This site poses a mixed chemical problem: its hydrophobic side chains lie among charged ones, so a binder must cover the former without stranding the latter. The target is a single-stranded DNA-binding protein from Bacteroidales, possibly one domain of it, and the binder is an antibody Fv.

Target: MKNSFEINGFVAATAEVRTFTNSSLAKFSIAVSREENIGDSASRVSALIGCEMWRKNGESDSFNLLVKGAHLQVSGYFQPQTWTDKNGVKHNRVVLVATEVVEIPKKEDTAKAG

Starting binder: VH: EVQLQQSGAELVKPGASVKLSCTASGFTITGVMMHWVKQRPEQGLEWIGRIVPKFGYIKYDPKFQGKATITADTSSNTAYLQLSSLTSEDTAVYYCARGYNFDYWGQGTTLTVSS VL: DIVLTQSQKFMSTSVGDRVSVTCKASQNVDAYLAWYQQKPGQSPKALIYSATSRHSGVPDRFTGSGSGTDFTLTISNVQSEDLAEYFCQQSDSLPYTFGGGTKLEIK

Backbone model:
Amino acid sequence: MKNSFEINGFVAATAEVRTFTNSSLAKFSIAVSREENIGDSASRVSALIGCEMWRKNGESDSFNLLVKGAHLQVSGYFQPQTWTDKNGVKHNRVVLVATEVVEIPKKEDTAKAG
Amino acid sequence: EVQLQQSGAELVKPGASVKLSCTASGFTITGVMMHWVKQRPEQGLEWIGRIVPKFGYIKYDPKFQGKATITADTSSNTAYLQLSSLTSEDTAVYYCARGYNFDYWGQGTTLTVSS
Amino acid sequence: DIVLTQSQKFMSTSVGDRVSVTCKASQNVDAYLAWYQQKPGQSPKALIYSATSRHSGVPDRFTGSGSGTDFTLTISNVQSEDLAEYFCQQSDSLPYTFGGGTKLEIK
Repeated sequence: MKNSFEINGFVAATAEVRTFTNSSLAKFSIAVSREENIGDSASRVSALIGCEMWRKNGESDSFNLLVKGAHLQVSGYFQPQTWTDKNGVKHNRVVLVATEVVEIPKKEDTAKAG
Repeated sequence: EVQLQQSGAELVKPGASVKLSCTASGFTITGVMMHWVKQRPEQGLEWIGRIVPKFGYIKYDPKFQGKATITADTSSNTAYLQLSSLTSEDTAVYYCARGYNFDYWGQGTTLTVSS
Repeated sequence: DIVLTQSQKFMSTSVGDRVSVTCKASQNVDAYLAWYQQKPGQSPKALIYSATSRHSGVPDRFTGSGSGTDFTLTISNVQSEDLAEYFCQQSDSLPYTFGGGTKLEIK
């Protein structure tokens, strides 16, 4: 079953990192925008997309790219999360789990091999 | 833990070519940009160019177009700078650095082009 | 090419002082301005990115300020280990360019 995302954007604030016994969690937001046509005019629509990323403690490059202003391609999958609160109400949300982040240029300078 | 280990000093004759290396440890170069920078005492720091190894995107300062060739080998986690048709103006210390914010630099490689 | 001018080529100061290193860009670079420290015999070390943000591990006595064309690196409570050359660098437009550097001497 296909379950993946790939987005390009800027890190809105340096990631919040929490360390556990065997792994670490980074939470961050990617600012994405696109030009939308509204009638005969175009306007820029922007949003913050929240992501989280897990790594084993001691893995190389363990979150160094997740700093404010970094321009990244983020890919991963959607993780459903469900729980029941103390009042018996069921909740469901979707978390974007980043499995790979790659630094990309800020401009249209994507020509290969020079 | 993050390190950029550059190849050793080079002494070469004018007209020759040289290939300098920059090997990363503590991270994989496919996740970042890799830059090359030239430093001479009187001319300061000059950006040569950069590569985005994951996608093969390469850009040069026009002053180094034709002089410098930047490549990467992702299997060895190594970036390269090749300099051709060497002259005394190419005598310098050459650095590699990672990321759009240049957060880690290699130790530098001294190239001397003997006249 | 964007020219970065550091008008002060040399500065001399004493431990405990406050010094400011200036950098002027030939055109608007917004906040895409970084500062580096290079101690004698060493490679450059990143201090400031995005004009005002300190890299991890950089003492808070180093402060970046400015936007647009006029930028300043301020070193408060100067220490003897701050003997170095300081460079600004812009990343707004290719090719990236560096300032000519400012050498800080400690009396």

All structures and outcomes here are computed, and none has been measured. HC and LC mark the binder's heavy and light chains, each numbered sequentially; unmarked residues belong to the target. Each mutant is made from, and compared with, the template, the best design so far.

Problem. HC F55→T replaces a CDR-H2 ring that rests on V102 and I104. Does it weaken or strengthen the association?

Solution. It greatly weakens the predicted association, and no reliable pose emerges. Threonine is probably too small and polar to cover this hydrophobic pair.

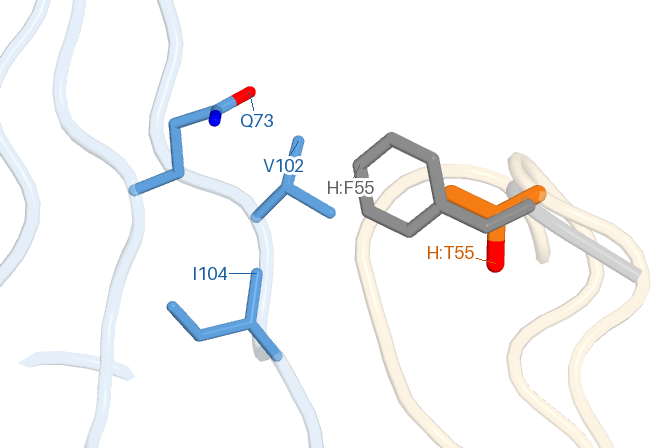
HC F55→T beside Q73, V102 and I104, with the old side chain gray, the new one orange and target residues blue. Here and below, any dashes link polar atoms that lie close in one sampled model; the description keeps to bonds found in a majority of the models.

Problem. HC G31→Q adds a side chain in CDR-H1, where the backbone hydrogen-bonds to that of E103. How is the bound state affected?

Solution. It is predicted to be stabilised, and this becomes the template. The backbone bond persists and no new contact explains the gain. Replacing glycine may steady the loop.

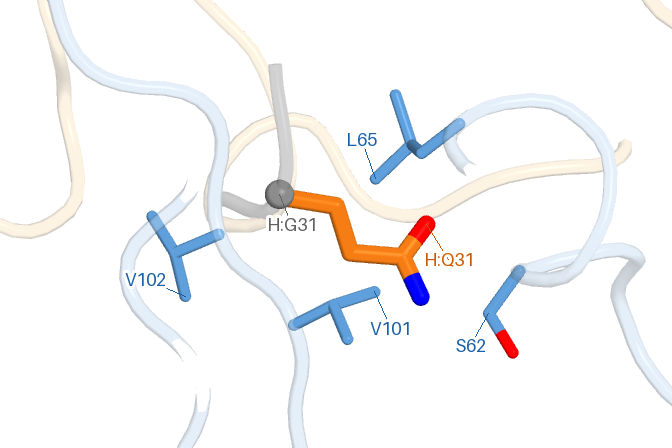
HC G31→Q with S62, L65, V101 and V102.

Problem. HC Y100→R alters a CDR-H3 residue whose backbone bonds to E103. Should we worry about binding?

Solution. Yes, binding is predicted to worsen sharply, with no dependable pose. Arginine keeps the backbone but may bring positive charge too close to K106.

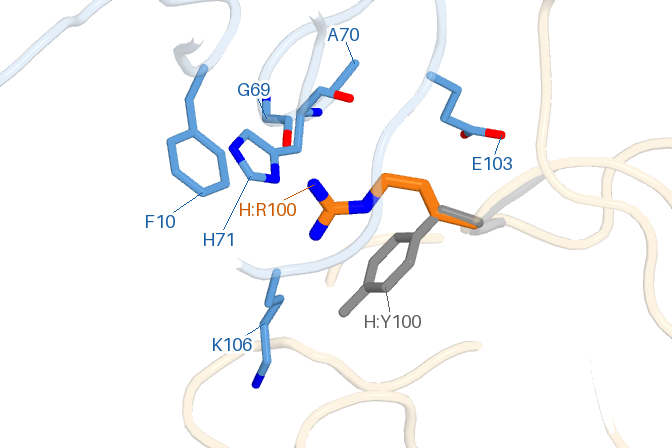
HC Y100→R, laid onto the template's pose, with E103, K106 and neighbouring residues.

Problem. HC G26→E + LC Y96→F changes a glycine grazing S60 and D61 and a CDR-L3 tyrosine grazing D109. Is binding tighter or looser?

Solution. Neither; predicted binding is about the same, and the template stays. HC E26 remains marginal, LC F96 makes no lasting contact, and HC R50 loses a hydrogen bond to the D109 backbone. Both positions seem peripheral.

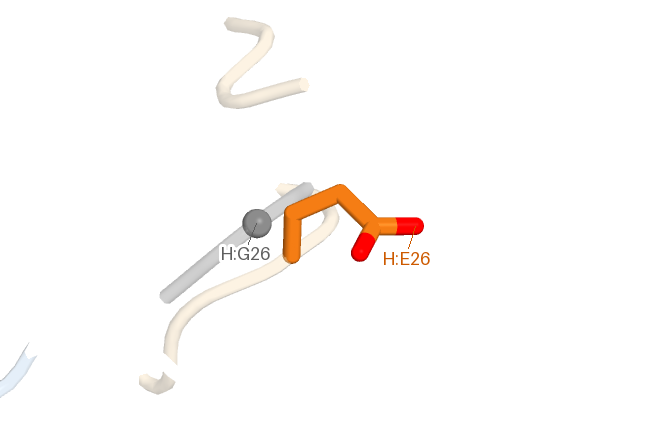
HC G26→E, with no target residue near enough to draw.

Problem. LC Y96→V removes the ring that brushes D109. Does binding go down?

Solution. No, it stays roughly level in the prediction, so the template stands. Valine makes no persistent contact, suggesting that the ring contributes little.

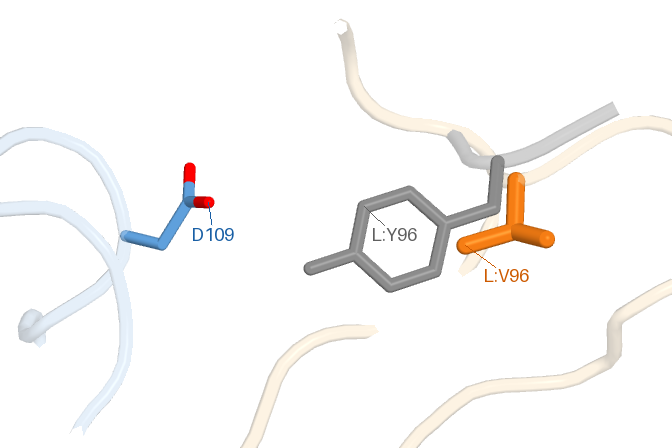
LC Y96→V near D109.

Problem. HC R98→N + HC Y100→R replaces a CDR-H3 arginine that now just skims N64 and the tyrosine bonded to E103. Does the binder hold on any differently?

Solution. Yes, its predicted hold is far poorer, with no credible pose. HC Y100→R does this alone, so the asparagine cannot be judged.

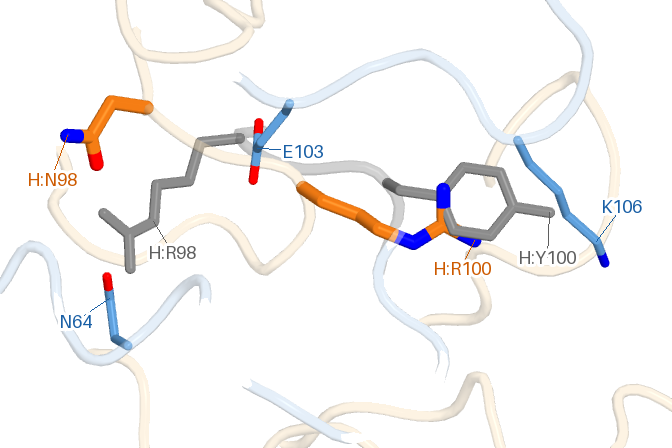
HC R98→N + HC Y100→R with N64, E103 and K106.

Problem. HC F55→H exchanges the ring lying against Q73, V102 and I104. Is the association weakened or strengthened?

Solution. It is predicted to be much weaker, and no convincing pose appears. A ring alone seems insufficient: histidine is smaller and more polar than phenylalanine.

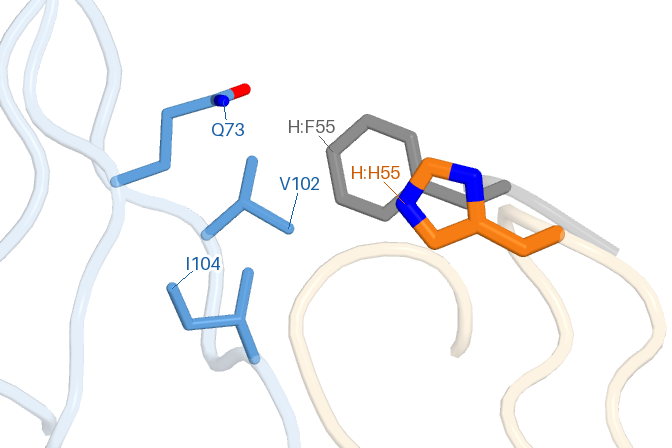
HC F55→H with Q73, V102 and I104.

Problem. HC T30→A + HC R98→K changes residues lightly touching V102 and N64, respectively. What is the impact on the bound state?

Solution. The modelled bound state is destabilised. Both light contacts remain, but HC V52 stops packing on P105. That loss may matter, though neither mutation can be singled out.

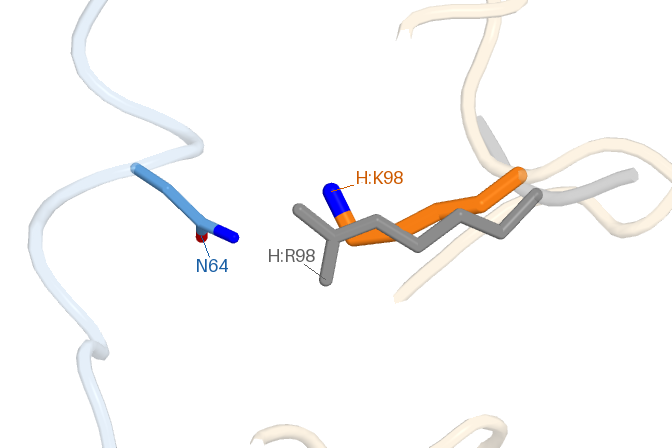
HC R98→K near N64.

Problem. HC V32→Y enlarges a CDR-H1 side chain that sits against L65. Is that cause for concern?

Solution. No, it should enhance binding according to the prediction, and it becomes the template. Tyrosine keeps the L65 contact and hydrogen-bonds to D61, so a hydrophobic ring with a polar tip plausibly suits both neighbours. HC F27 gains packing on D61 and HC Y100 on K106, while HC R50 and HC Y57 lose contacts with D109, T110 and K112.

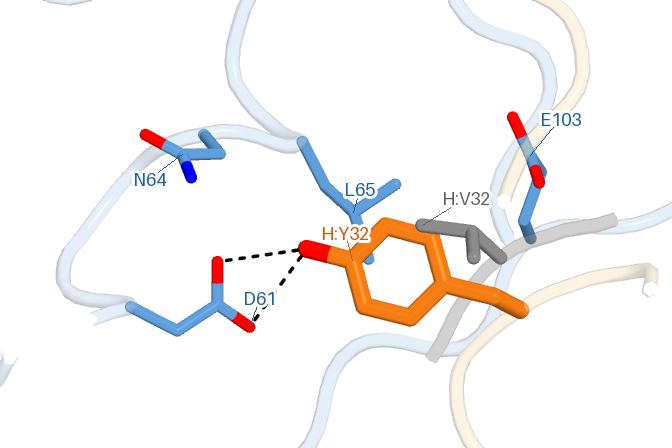
HC V32→Y with D61, N64, L65 and E103.

Problem. HC M33→K replaces a CDR-H1 methionine that packs against E103 and P105 and bonds to E103 through its backbone. Does the mutant bind more tightly or more loosely?

Solution. Far more loosely, by prediction, with no trustworthy pose. Despite the nearby glutamate, burying a charge in this close packing is probably costly.

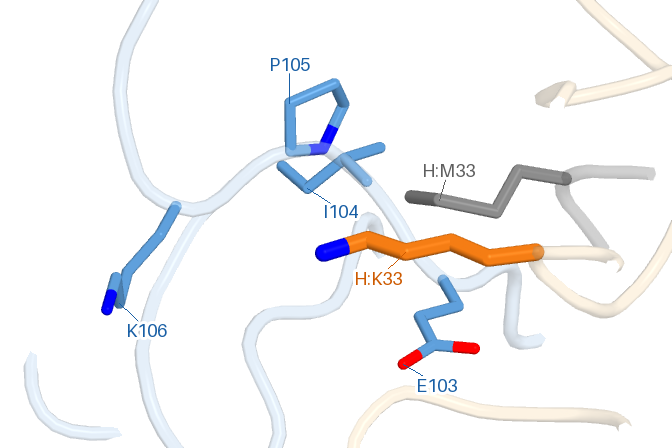
HC M33→K with E103, I104, P105 and K106.

Problem. HC D103→P alters a CDR-H3 aspartate that only brushes N64. Does binding fall?

Solution. Yes, predicted binding falls. Proline makes no stable contact. HC Y32 gains a bond to the D61 backbone, but HC E1 loses its bond to S60, and HC F27 and HC Y57 lose packing on D61 and P105. Proline's rigid backbone may shift the loop and hence the fit.

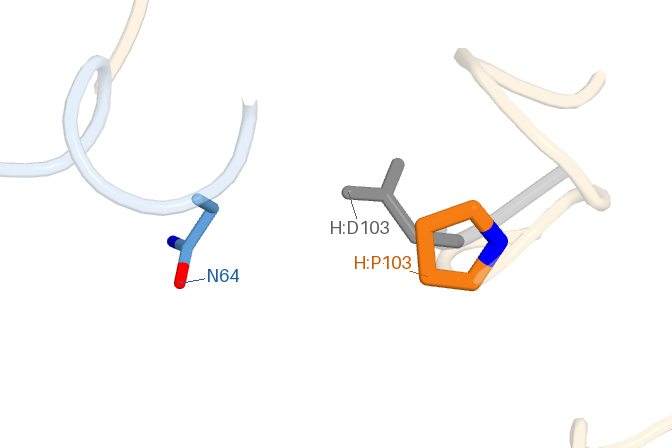
HC D103→P near N64.

Problem. HC R98→F + LC S91→A changes an arginine now salt-bridged to D61 and a CDR-L3 serine with no regular contact. Does the hold change?

Solution. Yes, the computed hold is much worse. The salt bridge disappears, as do HC V2 and HC F27 packing on D61 and the HC E1 bond to S60. LC A91 grazes K106 and HC Y57 regains T110. Leaving D61 without its counter-charge is the likeliest cause, though the mutations are not separated.

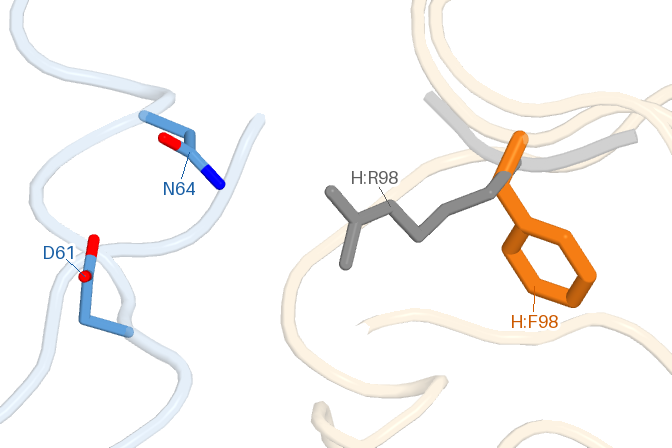
HC R98→F with D61 and N64.

Problem. HC F55→Y + LC S91→K alters the ring on Q73, V102 and I104 and that same serine. Does this weaken or strengthen the association?

Solution. It weakens the predicted association. HC Y55 hydrogen-bonds to Q73 but gives up the hydrophobic packing, LC K91 comes near K106, and HC E1 loses its bond to S60. Lost packing, like-charge repulsion or both could be responsible.

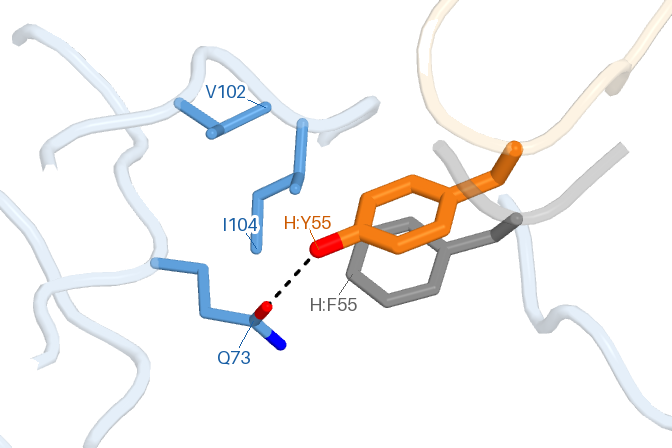
HC F55→Y with Q73, V102 and I104.

Problem. HC Y100→F + HC N101→R changes the tyrosine that bonds to E103 and leans on K106, and a CDR-H3 asparagine skimming V67. How does the bound state respond?

Solution. It is stabilised in the model, and both mutations enter the template. HC F100 keeps the backbone bond but not the K106 packing. HC R101 bonds to the N64 backbone and lies against V67, while the HC E1 and HC F27 contacts with S60 and D61 lapse. Arginine's reach may explain the gain, but neither mutation is tested alone.

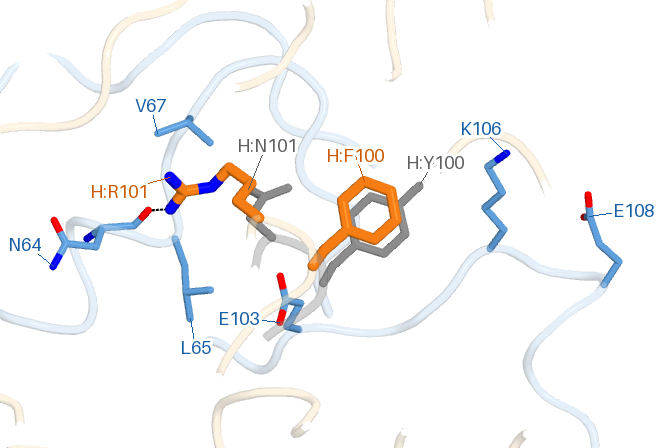
HC Y100→F + HC N101→R with N64, V67, E103, K106 and neighbouring residues.

Problem. LC Y96→H swaps the ring at the edge of D109. Need we worry?

Solution. No, it seems to leave predicted binding alone, and the template is kept. Histidine has no consistent contact; HC I58 gains packing on A113 while LC Y32 loses it on K106. This position again looks tolerant.

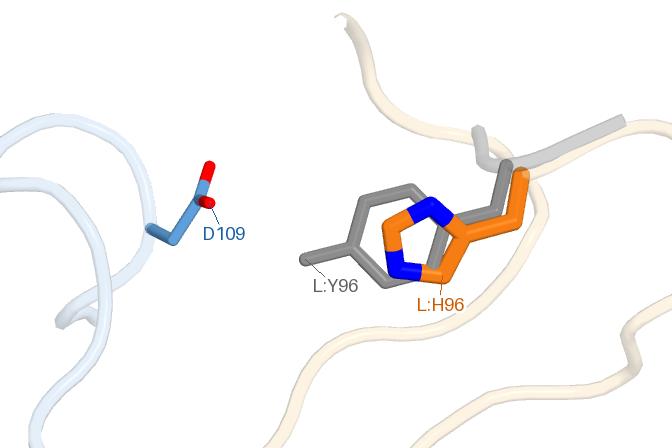
LC Y96→H near D109.

The best design carries HC G31→Q + HC V32→Y + HC Y100→F + HC N101→R. It is predicted to bind far better than the start, with moderate confidence in its modelled interface.

Final binder: VH: EVQLQQSGAELVKPGASVKLSCTASGFTITQYMMHWVKQRPEQGLEWIGRIVPKFGYIKYDPKFQGKATITADTSSNTAYLQLSSLTSEDTAVYYCARGFRFDYWGQGTTLTVSS VL: DIVLTQSQKFMSTSVGDRVSVTCKASQNVDAYLAWYQQKPGQSPKALIYSATSRHSGVPDRFTGSGSGTDFTLTISNVQSEDLAEYFCQQSDSLPYTFGGGTKLEIK

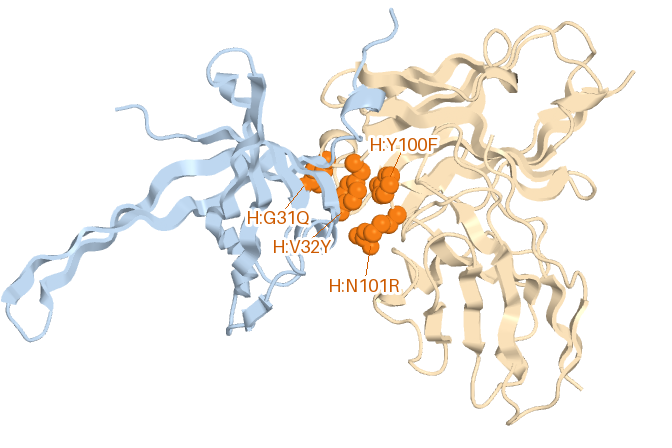
The final complex, with the target pale blue, the binder pale orange and the changed side chains as orange spheres.

The predictions favor a binder that grips the stretch from E100 to K106. Backbone bonds from HC 31, 33 and 100 hold E103, with glutamine preferred over glycine at HC 31. Hydrophobic cover comes from HC F55 on V102 and I104 and from HC M33 and HC V52 on P105, while HC K54 and LC D92 pair with E100 and K106.

Around the neighbouring helix, they favor tyrosine at HC 32 for L65 and D61, arginine at HC 98 for D61 and, tested only together, an aromatic ring at HC 100 with arginine at HC 101 reaching N64 and V67. LC 96 accepts varied side chains. They disfavor smaller or more polar residues at HC 55, lysine at HC 33, arginine at HC 100 and proline at HC 103.